The target is a SPOR domain-containing protein from Xanthomonas.

Target sequence: MTDNTRYILQAGSFGASGDAESTKAKLAMMGLAARVESADISGKTVYRVRMGPYGSAGELAEAKQKLTGSGLPAIAIKAQ

Starting nanobody, numbered sequentially along the chain: QVQLVESGGGLVQAGGSLRLSCGASGTSIIFLSMGWYRQASGKQRELVASIINAFIIKYADSVKGRFTISRDNAKNTVYLQMNSLKPEDTAVYYCKAERQTYDSLPDYWGQGTQVTVSS

Co-folded model of the target and the binder:
């Protein structure tokens, strides 16, 4: 079998921390644990809502379906 | 590349209603924060309403209770229902989109649709 690659899902990127926190809170009400991580992109602070890591393709796919079924983006990113 | 096309503008008497549509192509609107801006003659463009994502909707104070923004993912379209229209709502209305997924660039703008409210 291949390497032990894990993935996270990003459910959004926001210029306002309040928008990210509201999104996280709504995800929690749906049973989806998420976190808000800040980043500096070209001199601008953004707040990313992220979930995971996920160790199996099945778990990743299930979480991705829940995000897209709720009308949110679902961007898979390799975890380190 | 995202393209936005507004429709639904026109002339209406004060107290009337209009529904604006913004059809998007090039990507699904679930990847976009979308909103309506307006610009009256001689004024700066101002935010009217935006859907940041499926959970978060924002309105300018001047339109709260009268305007409703909504979206239809299957039709890839965002709507602005405008009720109880006032002459002060007269403006060109523009649809704007920003990507949610990396950074906010580039912004995408429609060509605008005129709304004229007569007294």
């Amino acid at each position: 079998m291949t390497d032990n690659t894990r993935y996270i899902l990003q459910a959004g990127s926001f210029g306002a921390s309040g928008d990210a926190e509201s999104t996280k809170a709504k995800l929690a009400m749906m049973g989806l644990a998420a976190r808000v991580e800040s980043a500096d992109i070209s001199g601008k602070t953004v707040y990313r809502v992220r979930m995971g890591p996920y160790g199996s393709a099945g778990e990743l796919a299930e979480a991705k379906q829940k995000l897209t079924g709720s009308g949110l983006p679902a961007i898979a990113i390799k975890a380190q | 590349q995202v393209q936005l096309v507004e429709s639904g503008g026109g002339l209406v008497q004060a107290g009337g209603s209009l529904r604006l549509s913004c059809g998007a192509s090039g990507t699904s609107i679930i990847f976009l924060s979308m909103g309506w801006y307006r610009q009256a003659s001689g004024k700066q463009r101002e935010l009217v309403a935006s859907i940041i994502n499926a959970f978060i909707i924002k309105y300018a104070d001047s339109v709260k209770g009268r305007f409703t923004i909504s979206r239809d993912n299957a039709k890839n379209t965002v709507y602005l229902q405008m009720n109880s229209l006032k002459p002060e709502d007269t403006a060109v209305y523009y649809c704007k989109a920003e990507r949610q997924t990396y950074d906010s660039l580039p912004d995408y703008w429609g060509q605008g649709t005129q709304v004229t409210v007569s007294s």

All structures and binding effects described here are computer predictions, not measurements.

## Phe55 in CDR2

What happens on changing the binder's phenylalanine 55 to tryptophan? Phe55 lies against target Thr23, Lys26, Leu27, Met30, Ser70 and Leu72. The mutant is disfavored by the calculation. It has no reliable modelled pose, though the larger ring may fit this largely helical patch poorly.

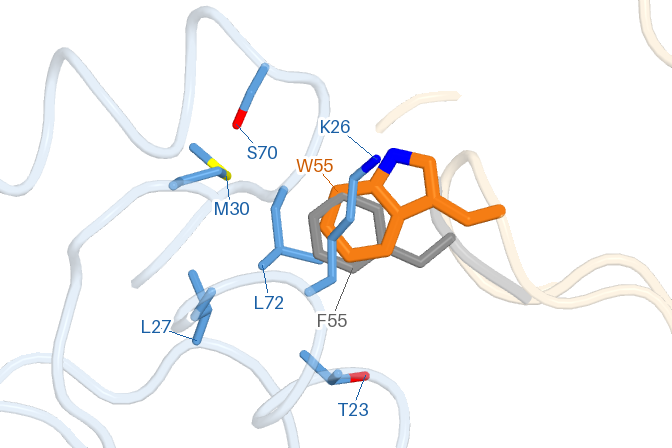
Phenylalanine 55 to tryptophan near target Thr23, Lys26, Leu27, Met30, Ser70 and Leu72, with the old side chain gray, the new one orange and target residues blue. Each close-up shows one of several predicted models, with close polar atoms joined by dashes; the discussion ignores those that don't recur across predictions.

## Asp103 in CDR3

How does aspartate 103 to tyrosine fare? Asp103 rests against Ile41 on a target strand. The prediction is essentially unchanged, and the starting design remains the current lead. Tyrosine only grazes target Val46, and binder Gln100 leaves target Pro73. In this pose, neither side chain seems to contribute much.

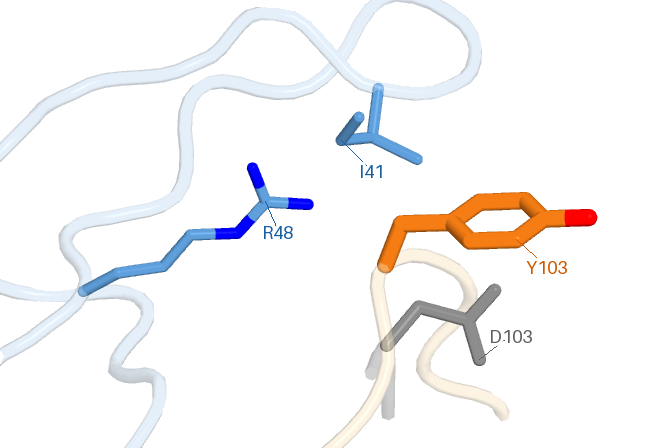
Aspartate 103 to tyrosine near target Ile41 and Arg48.

## Ile30 in CDR1

What about isoleucine 30 to alanine? Ile30 just brushes target loop residues Gly71 and Pro73. The mutant comes out behind in the prediction, with no dependable pose. Such faint contacts do not explain the loss, though isoleucine might help shape its own loop.

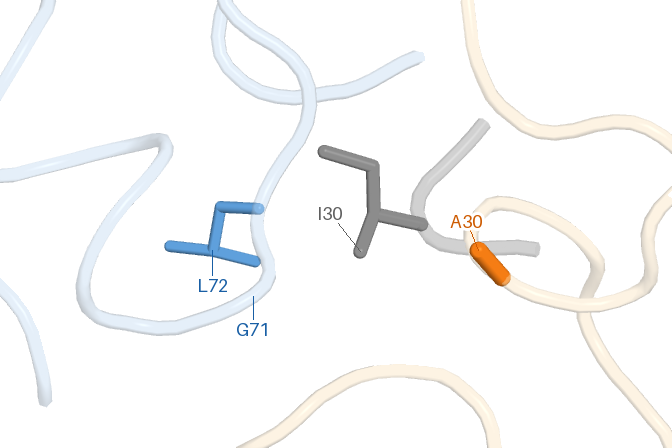
Isoleucine 30 to alanine near target Gly71 and Leu72.

## Ala54 and Gln100

What follows from pairing alanine 54 to histidine with glutamine 100 to asparagine? Ala54 touches target Gly71, while Gln100 meets target Pro73 and forms a backbone-to-backbone hydrogen bond with Ser13. The mutant is predicted to bind much more weakly. Its placement is uncertain, and neither the bulkier histidine nor the shorter asparagine can be singled out.

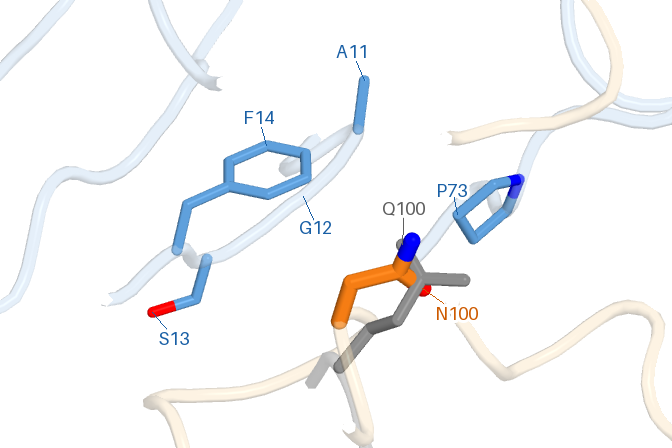
Glutamine 100 to asparagine near target Ala11, Gly12, Ser13, Phe14 and Pro73.

## Ile30 and Ile56

How do isoleucine 30 to leucine and isoleucine 56 to lysine fare together? Ile30 skims target Gly71 and Pro73, and Ile56 sits against the target helix at Asp19 and Ser22. The predicted effect is strongly negative. No convincing pose emerges, and this pair alone cannot show which mutation is responsible.

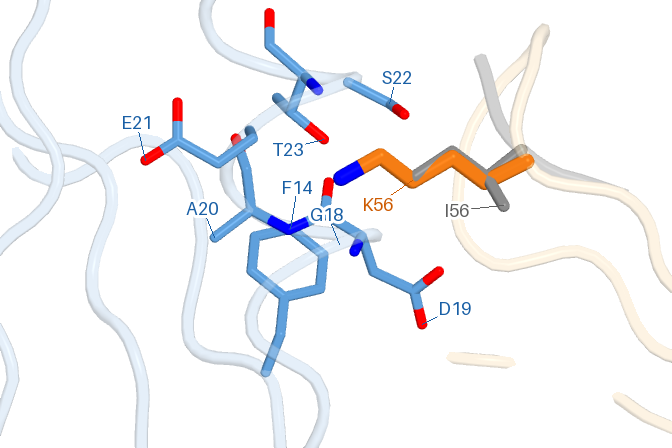
Isoleucine 56 to lysine, laid onto the earlier design's pose, near target Phe14 and Gly18 through Thr23.

## Phe31 in CDR1

What does phenylalanine 31 to valine do? The Phe31 ring leans on target Pro73. This mutant comes out ahead in the prediction and becomes the current lead. Valine makes only light contact with Pro73, so added contact does not explain the gain. A smaller side chain may let neighboring loops settle more easily.

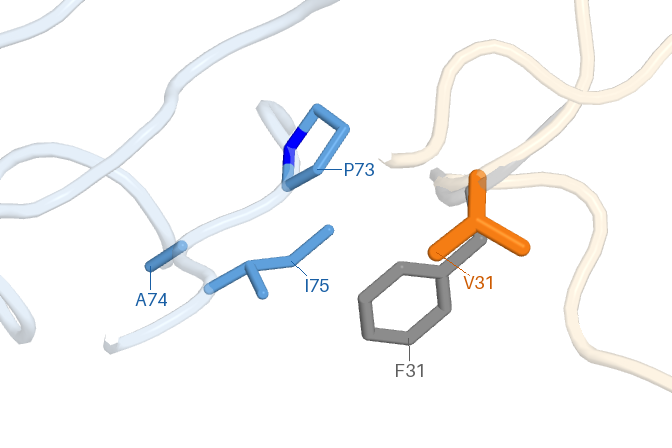
Phenylalanine 31 to valine near target Pro73, Ala74 and Ile75.

## Glu98 in CDR3

What if the charge is reversed by changing glutamate 98 to arginine? Glu98 has no lasting contact with the target. The mutant is predicted to bind much more tightly and takes over as the current lead, keeping Val31.

Arg98 donates a hydrogen bond to the backbone of target Ser13, and the backbone of binder Thr101 gains one to target Gln10. Binder Ile30, Ile52 and Arg71 lose contacts with target Leu72, Asp19 and Gly71, respectively. The long, positive side chain may help seat CDR3 along the target's strand.

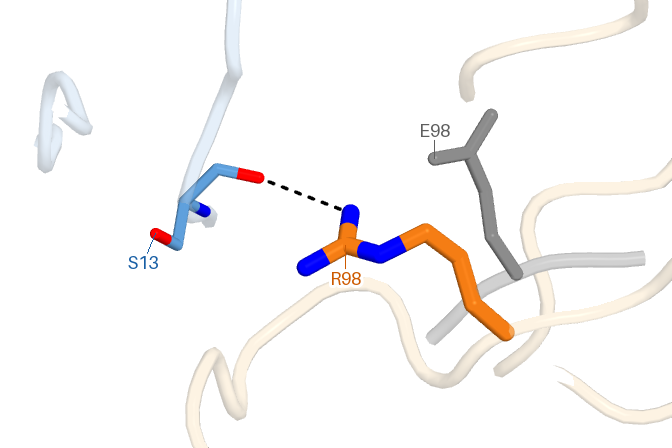
Glutamate 98 to arginine near target Ser13.

## Tyr102 in CDR3

What is the effect of tyrosine 102 to valine? Tyr102 covers Ile75 on a target strand. The calculation disfavors the mutant. Valine merely brushes target Ser13, and the hydrogen bonds from binder Arg98 and Thr101 disappear, despite new contacts at binder Ile30 and Ile52. Valine is probably too short to replace the ring against Ile75.

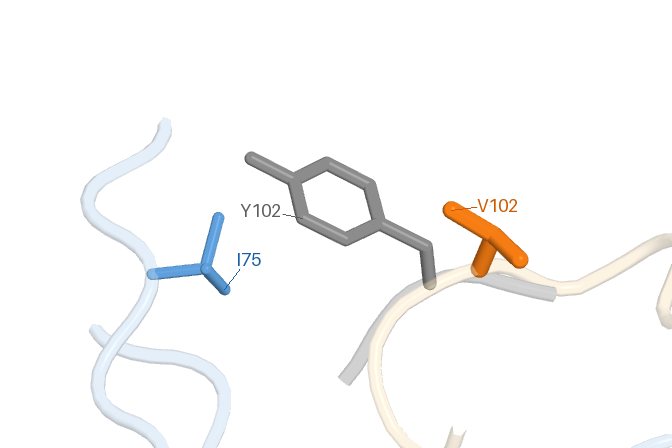
Tyrosine 102 to valine near target Ile75.

## Asp103 with Arg98 present

How does aspartate 103 to tyrosine fare in the current lead? Asp103 now forms a salt bridge with target Arg48, hydrogen-bonds to Ser13 and touches Ile41 and Val46. This time the predicted effect is negative. Tyrosine keeps only Val46, and binder Arg98 loses its bond to target Ser13. The same mutation probably costs more here because the aspartate now has polar partners to lose.

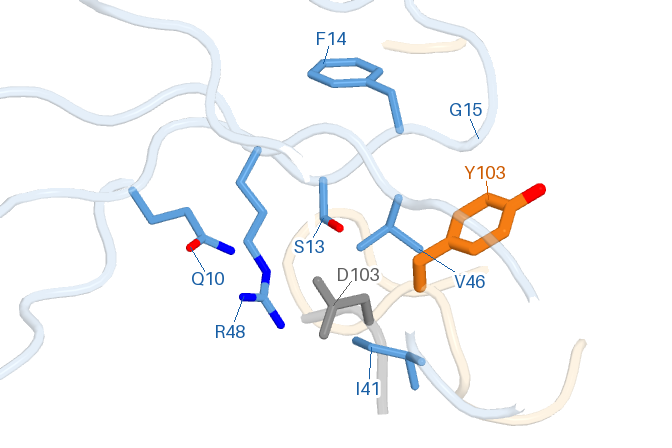
Aspartate 103 to tyrosine near target Gln10, Ser13, Phe14, Gly15, Ile41, Val46 and Arg48.

## Thr101 in CDR3

What comes of threonine 101 to glycine? Thr101 contacts target Ala11, Pro73, Ala74 and Ile75, and its backbone bonds to Gln10. The mutant is about level in the prediction, so the current lead stays.

Glycine keeps the backbone bond, and binder Asp103 gains a bond to target Gln10. This may offset the lost threonine contacts and the bonds that binder Arg98 and Gln100 no longer make to target Ser13.

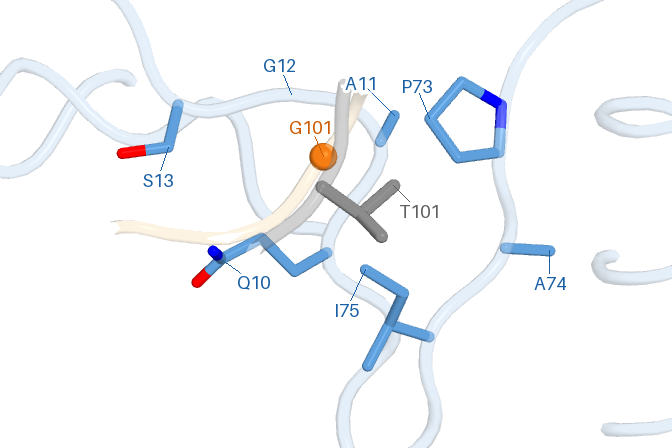
Threonine 101 to glycine near target Gln10 through Ser13 and Pro73 through Ile75.

## Tyr102 revisited

What about tyrosine 102 to leucine? In the current lead, Tyr102 still lies against target Ile75. The mutant is predicted to bind more weakly. Leucine meets target Gln10 and Ile77 instead. Like valine, it leaves Ile75, suggesting that the broad aromatic ring matters more than hydrophobicity alone.

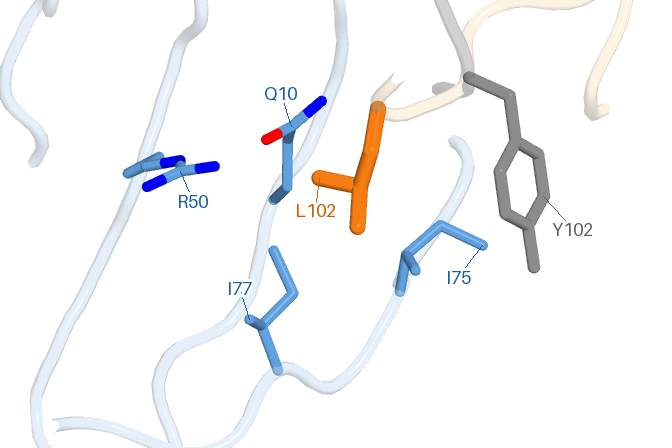
Tyrosine 102 to leucine near target Gln10, Arg50, Ile75 and Ile77.

## Ile56 in CDR2

What does isoleucine 56 to lysine do by itself? Ile56 nestles against target Asp19 and Ser22. The mutant comes out far behind in the prediction and cannot be placed reliably. Although lysine could in principle pair with Asp19, the site seems to prefer a compact, nonpolar side chain. This mutation could also account for the earlier result with Leu30.

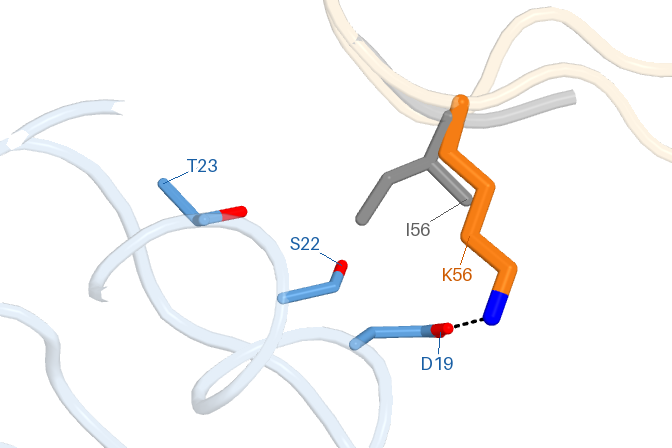
Isoleucine 56 to lysine near target Asp19, Ser22 and Thr23.

## Lys58 in CDR2

How does lysine 58 to arginine compare? Lys58 forms a salt bridge with target Asp19. The mutant is disfavored by the calculation. Arginine makes the same bridge, so the contacts do not explain the difference; its broader tip may simply fit less well.

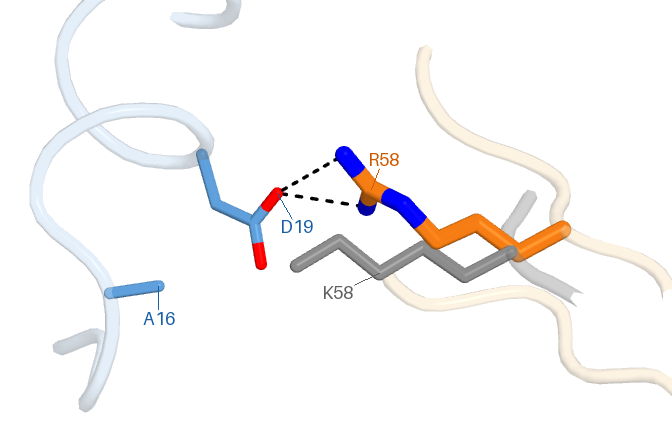
Lysine 58 to arginine near target Ala16 and Asp19.

## Phe55 revisited

What does phenylalanine 55 to tryptophan do in the current lead? Here Phe55 touches target Thr23, Lys26, Leu27 and Leu72. The predicted effect is strongly negative. Tryptophan retains those neighbors and adds Met30, so the contacts alone do not explain the drop. Both tryptophan mutants are consistent with a site better sized for phenylalanine.

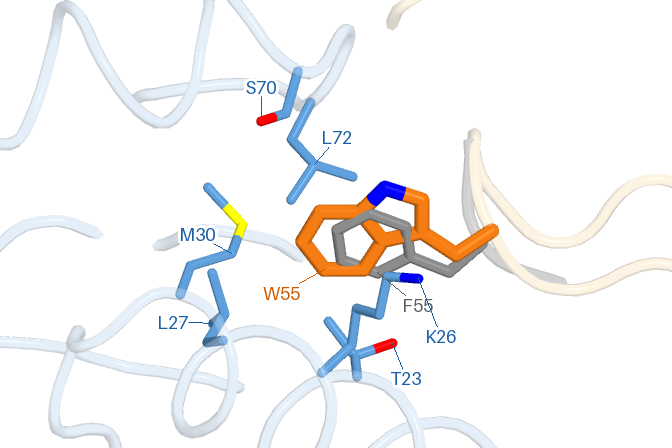
Phenylalanine 55 to tryptophan near target Thr23, Lys26, Leu27, Met30, Ser70 and Leu72.

## Asp103 and leucine

What follows from aspartate 103 to leucine? Asp103 pairs with target Arg48, bonds to Ser13 and adjoins Ile41 and Val46. The mutant is predicted to bind far more weakly. Leucine finds no steady partner, and binder Arg98 and Thr101 lose their hydrogen bonds. Similar size apparently cannot make up for the missing carboxylate, which may anchor the loop.

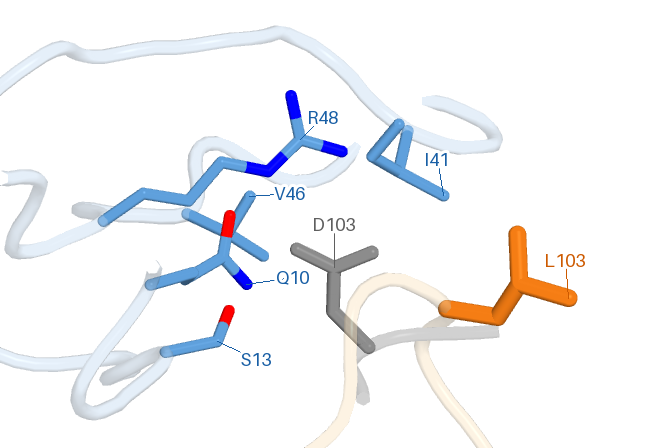
Aspartate 103 to leucine near target Gln10, Ser13, Ile41, Val46 and Arg48.

## Arg98 in CDR3

What happens with arginine 98 to serine? Arg98 reaches the backbone of target Ser13. The calculation strongly disfavors this mutant. Serine makes no stable contact, and binder Val31, Thr101 and Tyr102 lose their links to target Pro73, Gln10 and Ile75, respectively. Arginine's benefit therefore seems to go beyond removing the original negative charge.

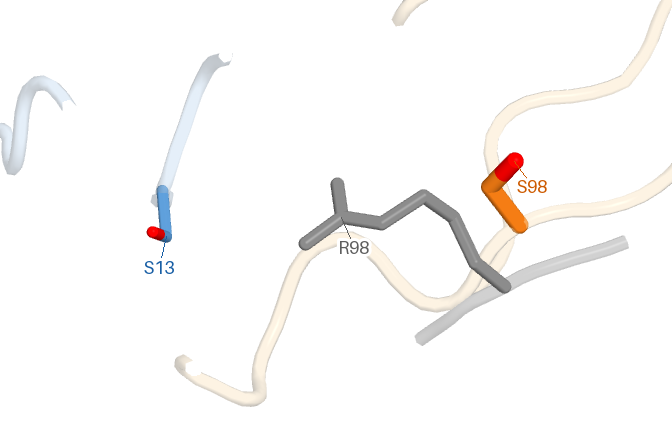
Arginine 98 to serine near target Ser13.

## Ala54 and Thr101

How do alanine 54 to valine and threonine 101 to glycine fare together? Ala54 touches target Gly71, while Thr101 bonds to target Gln10 and contacts Ala11, Pro73, Ala74 and Ile75. The mutant is favored by the calculation and becomes the current lead, carrying both mutations forward.

Val54 rests against target Leu72, Gly101 keeps the backbone bond, and binder Asp103 adds a bond to target Gln10. Since Gly101 alone made little difference, the gain probably comes from valine's hydrophobic contact, alone or helped by the glycine. Binder Arg98 loses its bond to target Ser13, so that bond is unlikely to be arginine's whole contribution.

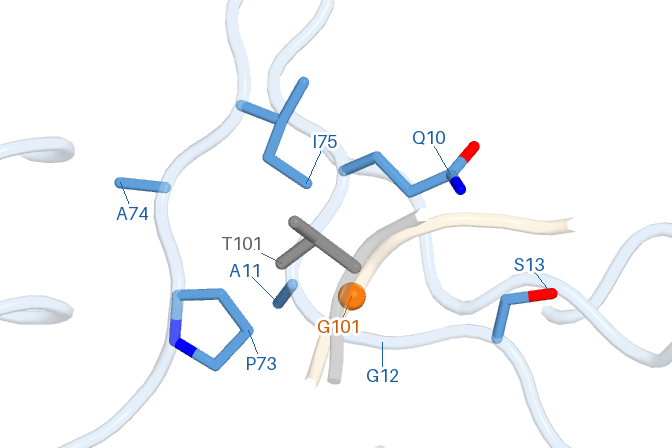
Threonine 101 to glycine near target Gln10 through Ser13 and Pro73 through Ile75.

## Asp103 and isoleucine

What about aspartate 103 to isoleucine? Asp103 now bonds to target Gln10 and Ser13, pairs with Arg48 and touches Ile41. The mutant falls far behind in the prediction. Isoleucine contacts only target Val46, and its hydrocarbon side chain cannot supply the polar interactions this site appears to reward.

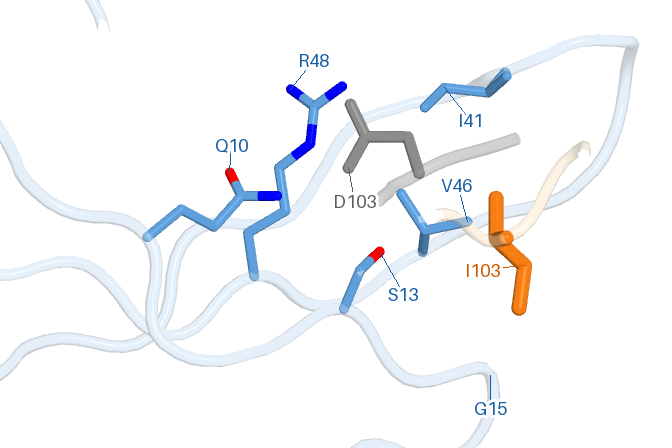
Aspartate 103 to isoleucine near target Gln10, Ser13, Gly15, Ile41, Val46 and Arg48.

## Ile52 in CDR2

What is the effect of isoleucine 52 to phenylalanine? Ile52 sits against target Phe14. Predicted binding is much weaker. The new ring leaves Phe14 and only skims target Asp19, while binder Ile56 shifts from target Ser22 to Phe14. The extra bulk probably disturbs the fit of CDR2.

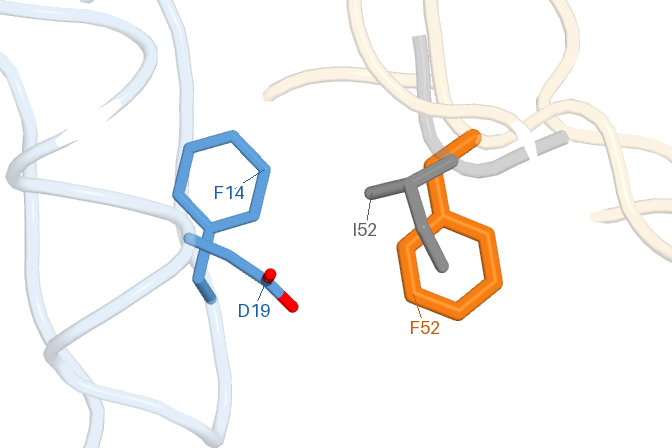
Isoleucine 52 to phenylalanine near target Phe14 and Asp19.

## What the predictions favor

The best design overall combines phenylalanine 31 to valine, alanine 54 to valine, glutamate 98 to arginine and threonine 101 to glycine. It comes out far ahead of the starting design in the prediction, with a confidently modelled interface.

Final sequence: QVQLVESGGGLVQAGGSLRLSCGASGTSIIVLSMGWYRQASGKQRELVASIINVFIIKYADSVKGRFTISRDNAKNTVYLQMNSLKPEDTAVYYCKARRQGYDSLPDYWGQGTQVTVSS

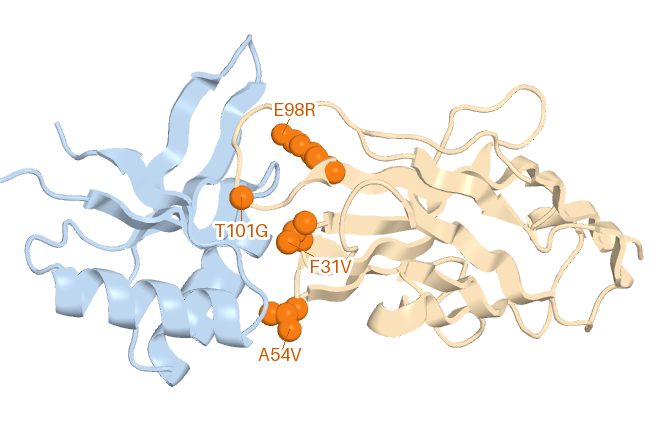
The final complex, with the target pale blue, the binder pale orange and side chains that differ from the start as orange spheres.

In CDR2, the predictions favor closely fitted hydrophobic side chains: Ile52 against target Phe14, Val54 against Leu72, Phe55 against Thr23, Lys26, Met30 and Leu72, and Ile56 against Asp19 and Ser22. Binder Asn53 adds a hydrogen bond to target Thr23, and Lys58 a salt bridge to Asp19.

In CDR3, they favor arginine at 98, an aromatic Tyr102 over target Ile75, and an acidic Asp103 engaging target Gln10, Ser13 and Arg48. Binder Gln100 rests on target Pro73, while position 101 bonds to Gln10 through its backbone and needs no side chain. In CDR1, isoleucine is preferred to alanine at 30, and valine to phenylalanine at 31.

The calculations argue against larger rings at binder positions 52 and 55, lysine at 56, arginine at 58, serine or glutamate at 98, and valine or leucine at 102. They also disfavor replacing Asp103 with a hydrophobic residue once its polar contacts have formed.